# Fitting a minibinder to a DUF1330 domain-containing protein

The binding site on this DUF1330 domain-containing protein poses a problem of mixed chemistry. Across helices, strands and loops, nonpolar side chains lie close to charged and polar ones. A binder must cover the greasy surface without burying polar groups that then find no partner.

Target sequence: MKGYWIVLGQDVTDQVAQKQYVELWAPIAEKYQAKLKLLDASVALKESLGTRRVMAVEFPSYAAAKACYEEAAYQNAKEFAVRASKRELLIIEADLA

Starting minibinder, 76 residues: SKEEKRRRFKEALRELREAGLEFDEEEFDEDSDDGMVAALFYIVGNVESAIARSGDEKALRKMRRAARKAADAYYN

Co-folded model of the target and the binder:
Amino acid sequence: MKGYWIVLGQDVTDQVAQKQYVELWAPIAEKYQAKLKLLDASVALKESLGTRRVMAVEFPSYAAAKACYEEAAYQNAKEFAVRASKRELLIIEADLA
Amino acid sequence: SKEEKRRRFKEALRELREAGLEFDEEEFDEDSDDGMVAALFYIVGNVESAIARSGDEKALRKMRRAARKAADAYYN
């Protein structure tokens, strides 16, 4: 069982903020061994409340996924993410591999 | 090796630019792990947006393939 961030996002409307977010996110992702998934998945948006993009981020554990989100460094990075696009982010424990 | 990983990653990013995804080579430090991760997460957000807006299936397939190559280079 691993932990996952499932992100349902709208279009990026502030590219500067998005770039700031990913630059702050990169060392956090390395610290928590976060891995980007679903890169070549086909996605059909049927009943969407505004979702335009889907991301999955894999963590070694559910606890690590939750701890990453709550860390002060991520909360700081998040301020740029929310400027860049609207999103829904949920954390699950699953065996998706 | 790290040099081979970076070479394959940079090659994948070049393919993304050729497919039409616009970002500068100097925008991220493609020679560091942090820079590669930042670039990877950045391009995924932009590829997904391009898919949502575009009707050009051929260009979209090229972008998805190149994004996967970038991820494979970094993670494997």
């Amino acid at each position: 069982m691993k932990g996952y961030w499932i992100v349902l996002g709208q279009d990026v409307t502030d590219q500067v903020a998005q770039k700031q977010y990913v630059e702050l996110w990169a060392p956090i992702a390395e610290k928590y061994q976060a891995k980007l998934k679903l890169l070549d998945a086909s996605v059909a948006l049927k009943e969407s409340l505004g979702t335009r993009r889907v991301m999955a981020v894999e963590f070694p554990s559910y606890a690590a996924a939750k701890a990453c989100y709550e860390e002060a460094a991520y909360q700081n990075a998040k301020e740029f993410a929310v400027r860049a696009s609207k999103r829904e982010l949920l954390i699950i424990e699953a065996d998706l591999a | 090796s790290k040099e081979e990983k970076r070479r394959r990653f940079k090659e994948a990013l070049r393919e993304l630019r050729e497919a039409g995804l616009e970002f500068d080579e100097e925008e991220f430090d493609e020679d560091s792990d942090d820079g590669m991760v930042a670039a990877l997460f950045y391009i995924v957000g932009n590829v997904e947006s391009a898919i949502a807006r575009s009707g050009d299936e051929k260009a979209l397939r090229k972008m998805r393939r190149a994004a996967r190559k970038a991820a494979d280079a970094y993670y494997n």

The binder meets the target through its second and third helices and a loop. Each candidate below is made from the current lead, the best design so far, and compared with it. All structures and binding outcomes here are computed rather than measured.

## 1. D34->L and A50->K

Both mutations lie in binder helix 2, where D34 rests against target P27 and A50 has no lasting contact. If the binder takes both, its complex is predicted to form about as readily as before, and neither is kept.

L34 spreads across target A26, P27 and E30, while K50 stays uninvolved. Touching more surface evidently need not bring a net benefit.

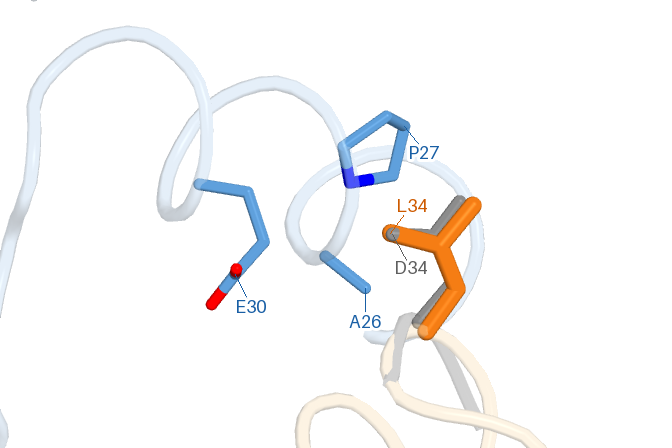
D34->L beside target A26, P27 and E30, with the old side chain gray, the new one orange and target residues blue. Each close-up shows one of several predicted models, with close polar atoms joined by dashes; the discussion ignores those that don't recur across predictions.

## 2. F41->Y and N46->E

In helix 2, F41 sits among the nonpolar target residues V22, W25, L36 and M55, and N46 hydrogen-bonds to target Q15. The pair is predicted to be an improvement, and this candidate becomes the current lead.

Y41 still meets target V22, W25 and L36 and adds a hydrogen bond to the L36 backbone, although it and binder V44 lose touch with M55. E46 only grazes target V12 and Q15. A ring that both packs and satisfies a backbone group is a plausible advantage, but the mutations' effects cannot be separated.

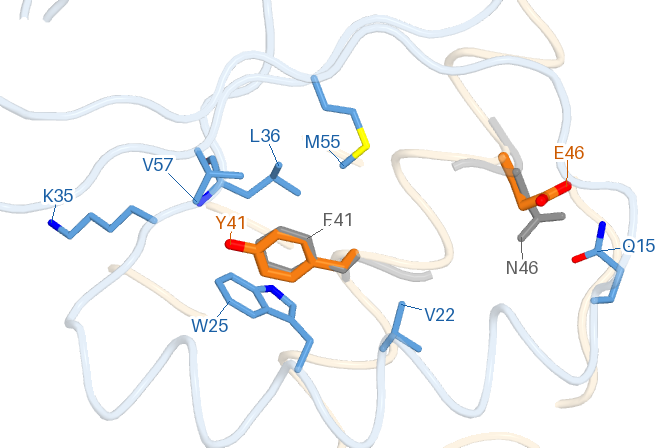
F41->Y and N46->E with target residues including Q15, V22, W25, L36 and M55.

## 3. Y74->S and Y75->R

At the end of helix 3, Y74 leans on target E30 and hydrogen-bonds to it. Y75 lies against target K35 and bonds to the L36 backbone. Given these mutations, the candidate is expected to fall short of the current lead in binding, so both tyrosines stay.

Neither S74 nor R75 holds a contact. Serine is probably too short to reach, and flexible arginine a poor substitute for a rigid ring.

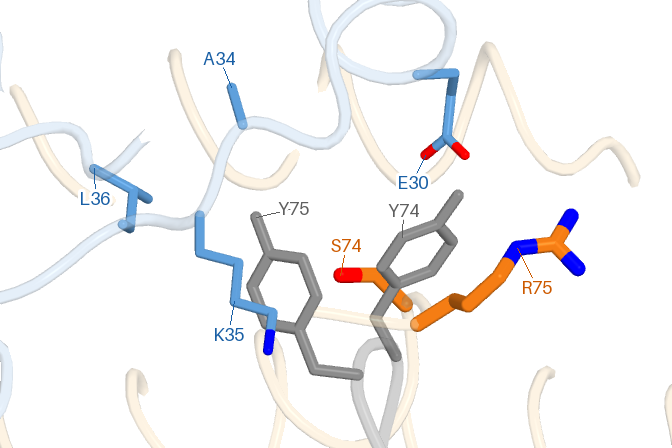
Y74->S and Y75->R near target E30, A34, K35 and L36.

## 4. L40->I

L40, in helix 2, only brushes target L36. The prediction for L40->I is a worse binder, and leucine is retained.

I40 touches target L36 just as lightly, but binder Y75 loses its hydrogen bond to that residue's backbone. Isoleucine branches closer to the main chain than leucine, which may disturb the packing nearby.

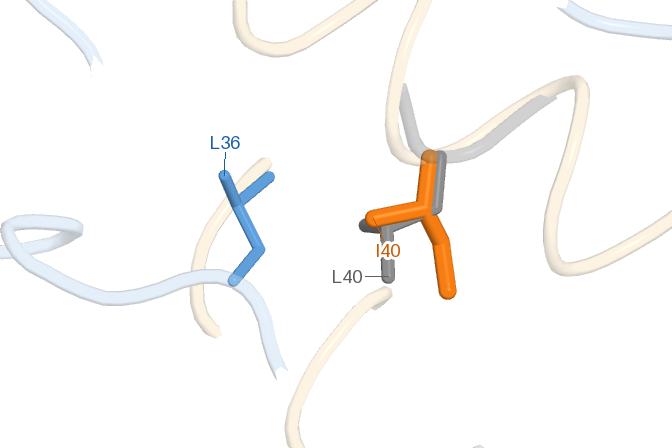
L40->I next to target L36.

## 5. Y41->L

Binder Y41 nestles against target V22, W25 and L36 and bonds to the L36 backbone. Computationally, the binder carrying Y41->L compares very unfavorably with the current lead, and it is set aside.

No reliable binding arrangement emerges, so new contacts cannot be assigned. Since leucine is also hydrophobic, this single mutation suggests that the site needs the reach and flat face of a ring.

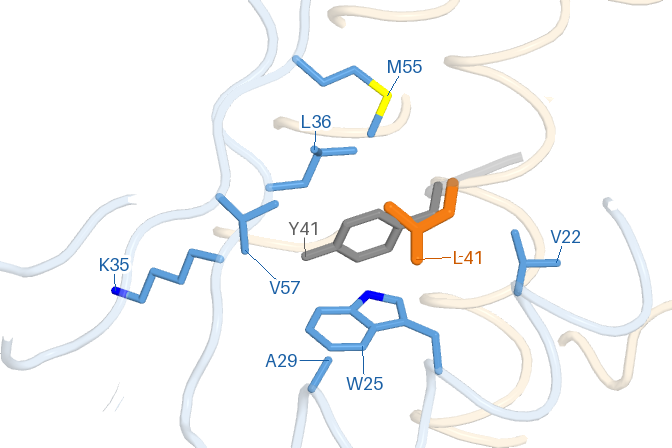
Y41->L amid target residues including V22, W25, L36 and M55.

## 6. Y41->L and R68->S

Here the replacement of Y41, with its contacts to target V22, W25 and L36, accompanies a mutation in helix 3. There R68 touches target L38 and forms a salt bridge with target D40. If the binder undergoes both mutations, its complex is predicted to form far less readily. Neither is adopted.

The binder's placement is again uncertain. Y41->L alone produces a large predicted loss, so little can be learned about R68->S.

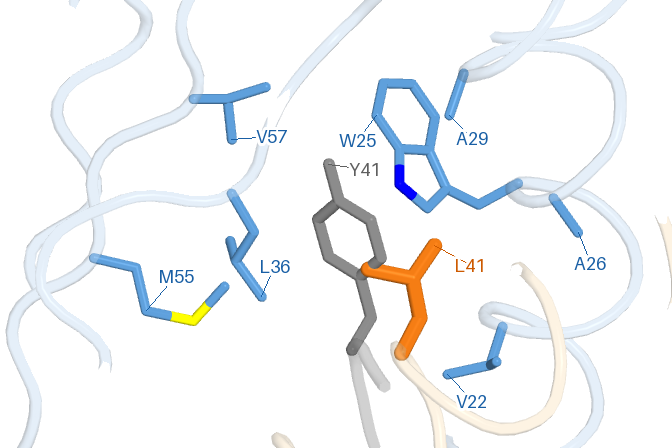
Y41->L with target residues including V22, W25, A26 and L36.

## 7. V37->L and L60->A

V37 in helix 2 contacts target A26 and E30, while L60 in helix 3 has no persistent partner on the target. By prediction, the pair is likely an improvement, and both mutations pass into the current lead.

L37 meets the same target residues, and A60 meets none. Leucine's longer reach and greater preference for helices may help, though an indirect effect of A60 is also possible.

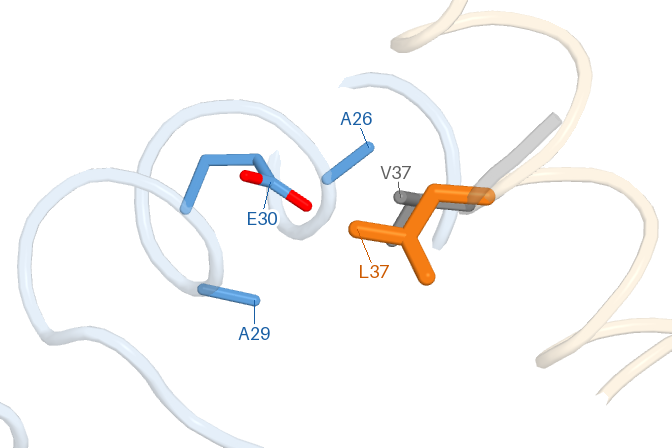
V37->L beside target A26, A29 and E30.

## 8. F28->S and Y42->L

Binder loop residue F28 covers target K19 and V22. Y42, in helix 2, lies against target Q18, K19 and V22 and hydrogen-bonds to Q15. Given both mutations, the candidate is expected to bind less well than the current lead, and it is dropped.

S28 disengages, and L42 keeps only target Q18 and V22. Binder E27 also leaves target K19, although binder S49 now reaches target R53. Thinner coverage of the target helix and the missing hydrogen bond probably outweigh that gain.

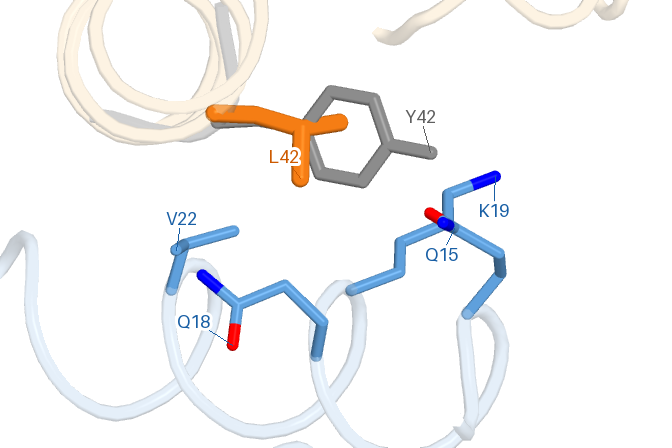
Y42->L facing target Q15, Q18, K19 and V22.

## 9. G45->S and A67->L

G45 in helix 2 scarcely reaches target R53, and A67 in helix 3 makes no stable contact. The computed verdict on this pair is a better binder, which becomes the current lead.

S45 rests against target R53 and hydrogen-bonds to it. L67 settles on target L38, as does binder A71, while binder V44 and A71 leave target L39. Either the polar link or the new nonpolar packing could explain the gain.

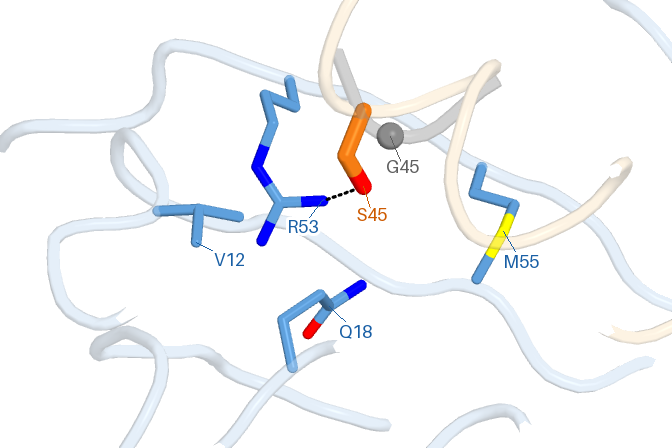
G45->S near target V12, Q18, R53 and M55.

## 10. L40->F and E48->F

In helix 2, L40 now sits against target L36, and E48 against target R53. Computationally, the binder with both phenylalanines binds far less favorably than the current lead, and it is discarded.

The modelled complex is too uncertain to interpret. A ring at binder position 40 might crowd its neighbors, and replacing E48 removes a negative charge beside an arginine, but both explanations are conjecture.

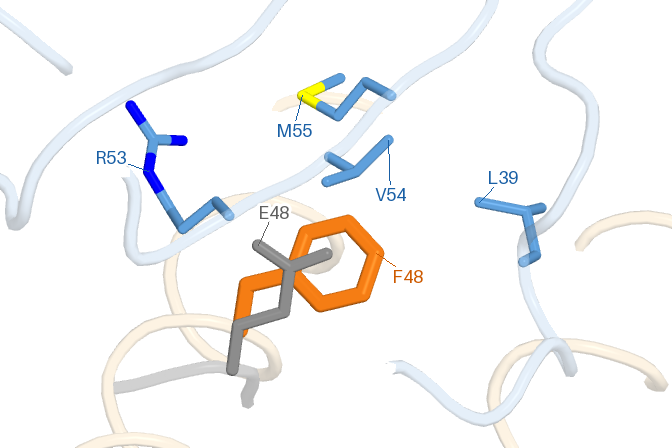
E48->F near target L39, R53, V54 and M55.

## 11. Y41->F and S45->G

These mutations restore two starting residues. At this stage binder Y41 contacts target V22, W25, L36 and M55, and S45 touches and hydrogen-bonds to target R53. If the binder undergoes both reversions, its complex is expected to form about as readily. The current lead stands.

F41 keeps the same packing partners, while G45 only skims target R53. Neither hydroxyl appears essential here. This hints that E46 and L67 contribute to the earlier gains, although neither is tested alone.

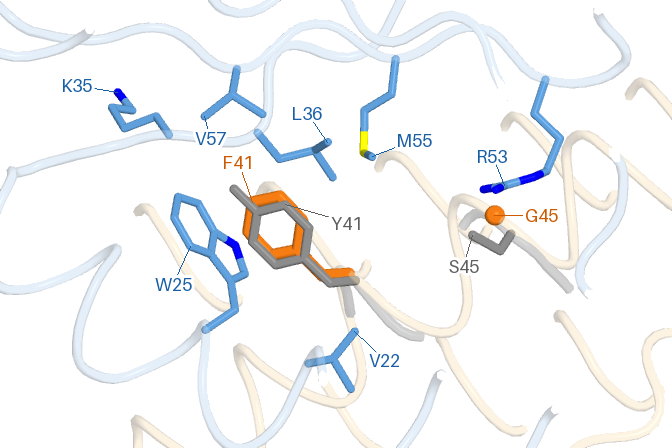
Y41->F and S45->G with target residues including V22, W25, L36, R53 and M55.

## 12. E30->L

The binder's own E30 lies in a loop, with no sustained contact with the target. E30->L is a predicted improvement and is carried forward.

L30 does not engage the target either, and binder F28 loses contact with target V22. The contacts do not explain this result, though a change in loop shape or overall charge might.

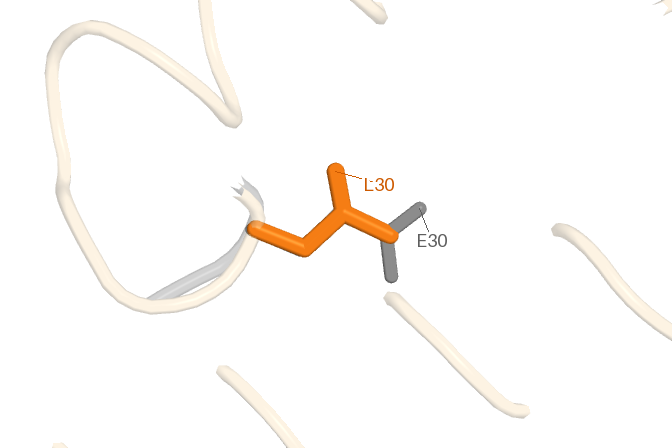
E30->L in the binder, with no target residue close enough to be drawn.

## 13. Y41->L and S49->D

In helix 2, Y41 occupies the patch formed by target V22, W25, L36 and M55, and S49 lightly touches target D11. Given these mutations, the candidate is expected to fall far short of the current lead, and neither is kept.

L41 fails to reach target M55, and D49 puts a negative charge near target D11. Binder D34 likewise approaches target E30. Binder Y42 leaves target V22, S45 loses its hydrogen bond to target R53, and R64 leaves target A41, though R68 gains contact with target D40. Losing the ring may be enough to explain the result, with repulsion a possible added cost.

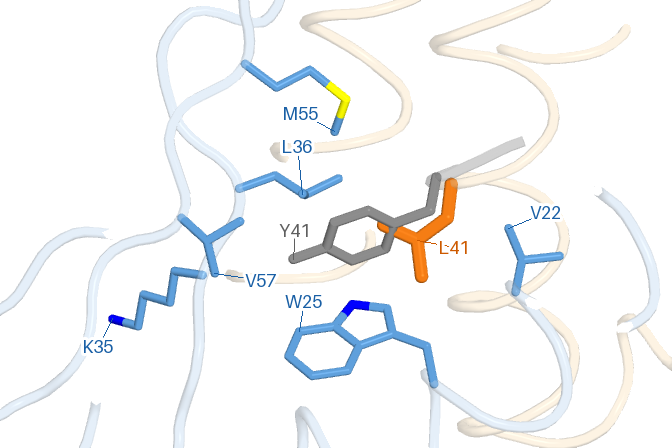
Y41->L against target residues including V22, W25, L36 and M55.

## 14. D34->L and Y41->W

Binder D34 touches target P27, while Y41 sits against target V22, W25, L36 and M55. The prediction for this pair is a much worse binder, so the current lead is unchanged.

L34 still touches target P27, and W41 keeps tyrosine's partners while adding target K35 and V57. Because D34->L is part of a neutral pair in candidate 1, suspicion falls on tryptophan, without proof. Its larger double ring may strain the fit even as it touches more residues.

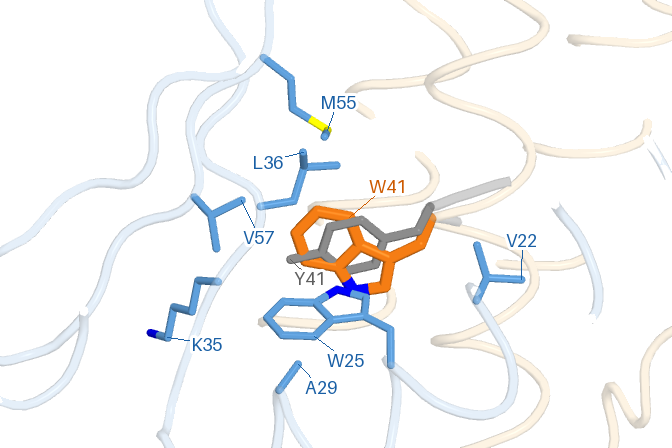
Y41->W among target residues including V22, W25, K35, L36, M55 and V57.

## 15. E27->N and R68->K

Binder loop residue E27 lies against target K19, and R68 in helix 3 against target L38. Computationally, the binder carrying both mutations binds comparably to the current lead, which is retained.

N27 stays on target K19 and adds a backbone hydrogen bond, while K68 only grazes target L38. Binder Y42 loses target V22, and binder R64 loses target A41. These gains and losses may simply cancel.

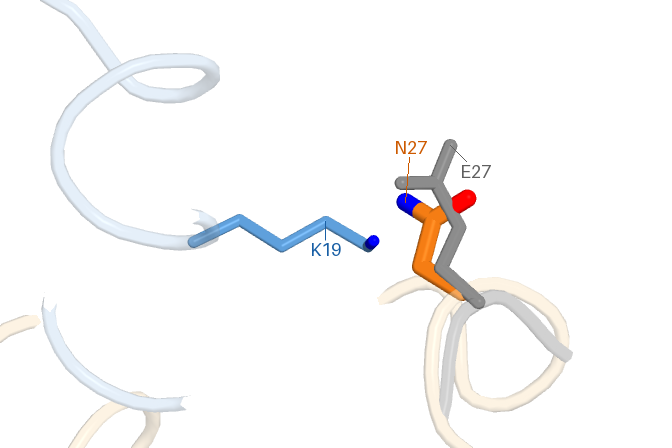
E27->N beside target K19.

## 16. R53->N

The binder's own R53, in helix 2, has no regular partner on the target. If the binder undergoes R53->N, its complex is predicted to form about as readily, and the mutation is not adopted.

N53 hydrogen-bonds to target D11 and R52, and binder A52 gains a backbone hydrogen bond with target R52. Such bonds may yield little because they replace similar ones to water.

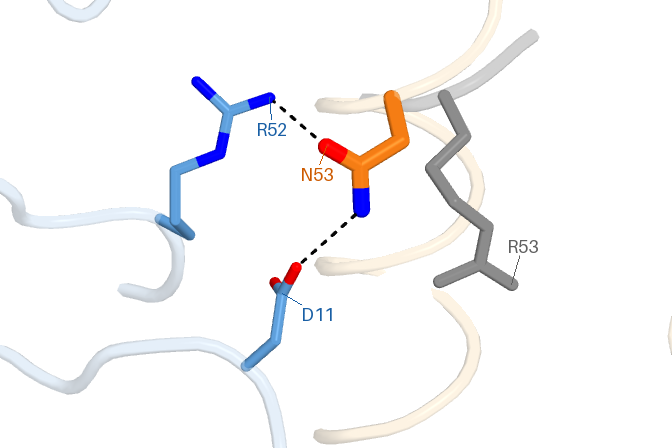
R53->N near target D11 and R52.

## The final design and what the target wants

The best design is candidate 12, which is predicted to bind far better than the starting minibinder. It carries E30->L, V37->L, F41->Y, G45->S, N46->E, L60->A and A67->L.

Final sequence: SKEEKRRRFKEALRELREAGLEFDEEEFDLDSDDGMLAALYYIVSEVESAIARSGDEKAARKMRRALRKAADAYYN

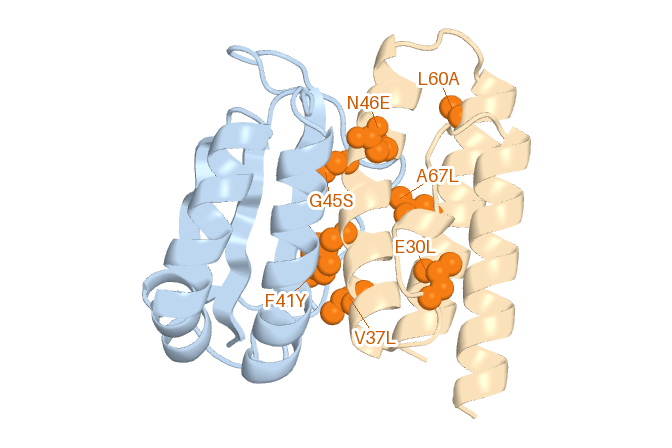
The whole final complex, with the target pale blue, the binder pale orange and side chains that differ from the start as orange spheres.

The predictions most clearly favor a single aromatic ring, tyrosine or phenylalanine, at binder position 41, facing target V22, W25, L36 and M55. Around it, they favor leucine at 40 against target L36 and, on the evidence of paired mutations, leucine at 37 against target A26 and E30 and at 67 against target L38.

Further aromatic residues, also tested only in pairs, support the modelled interface. Binder F28 and Y42 cover the target helix around K19, with Y42 bonding to target Q15. Binder Y74 and Y75 offer hydrogen bonds to target E30 and the L36 backbone. Polar residues suit the remaining surface, with binder E46 at target Q15 and binder S45 and E48 at target R53, although extra hydrogen bonds do not reliably help. Away from the contacts, leucine is favored over glutamate at binder position 30.

The predictions argue against leucine at binder position 41 and isoleucine at 40. With less certainty about the individual residues, they also discourage tryptophan at 41, phenylalanines at 40 and 48 together, an acid at 49 beside target D11, and removal of either flanking aromatic pair.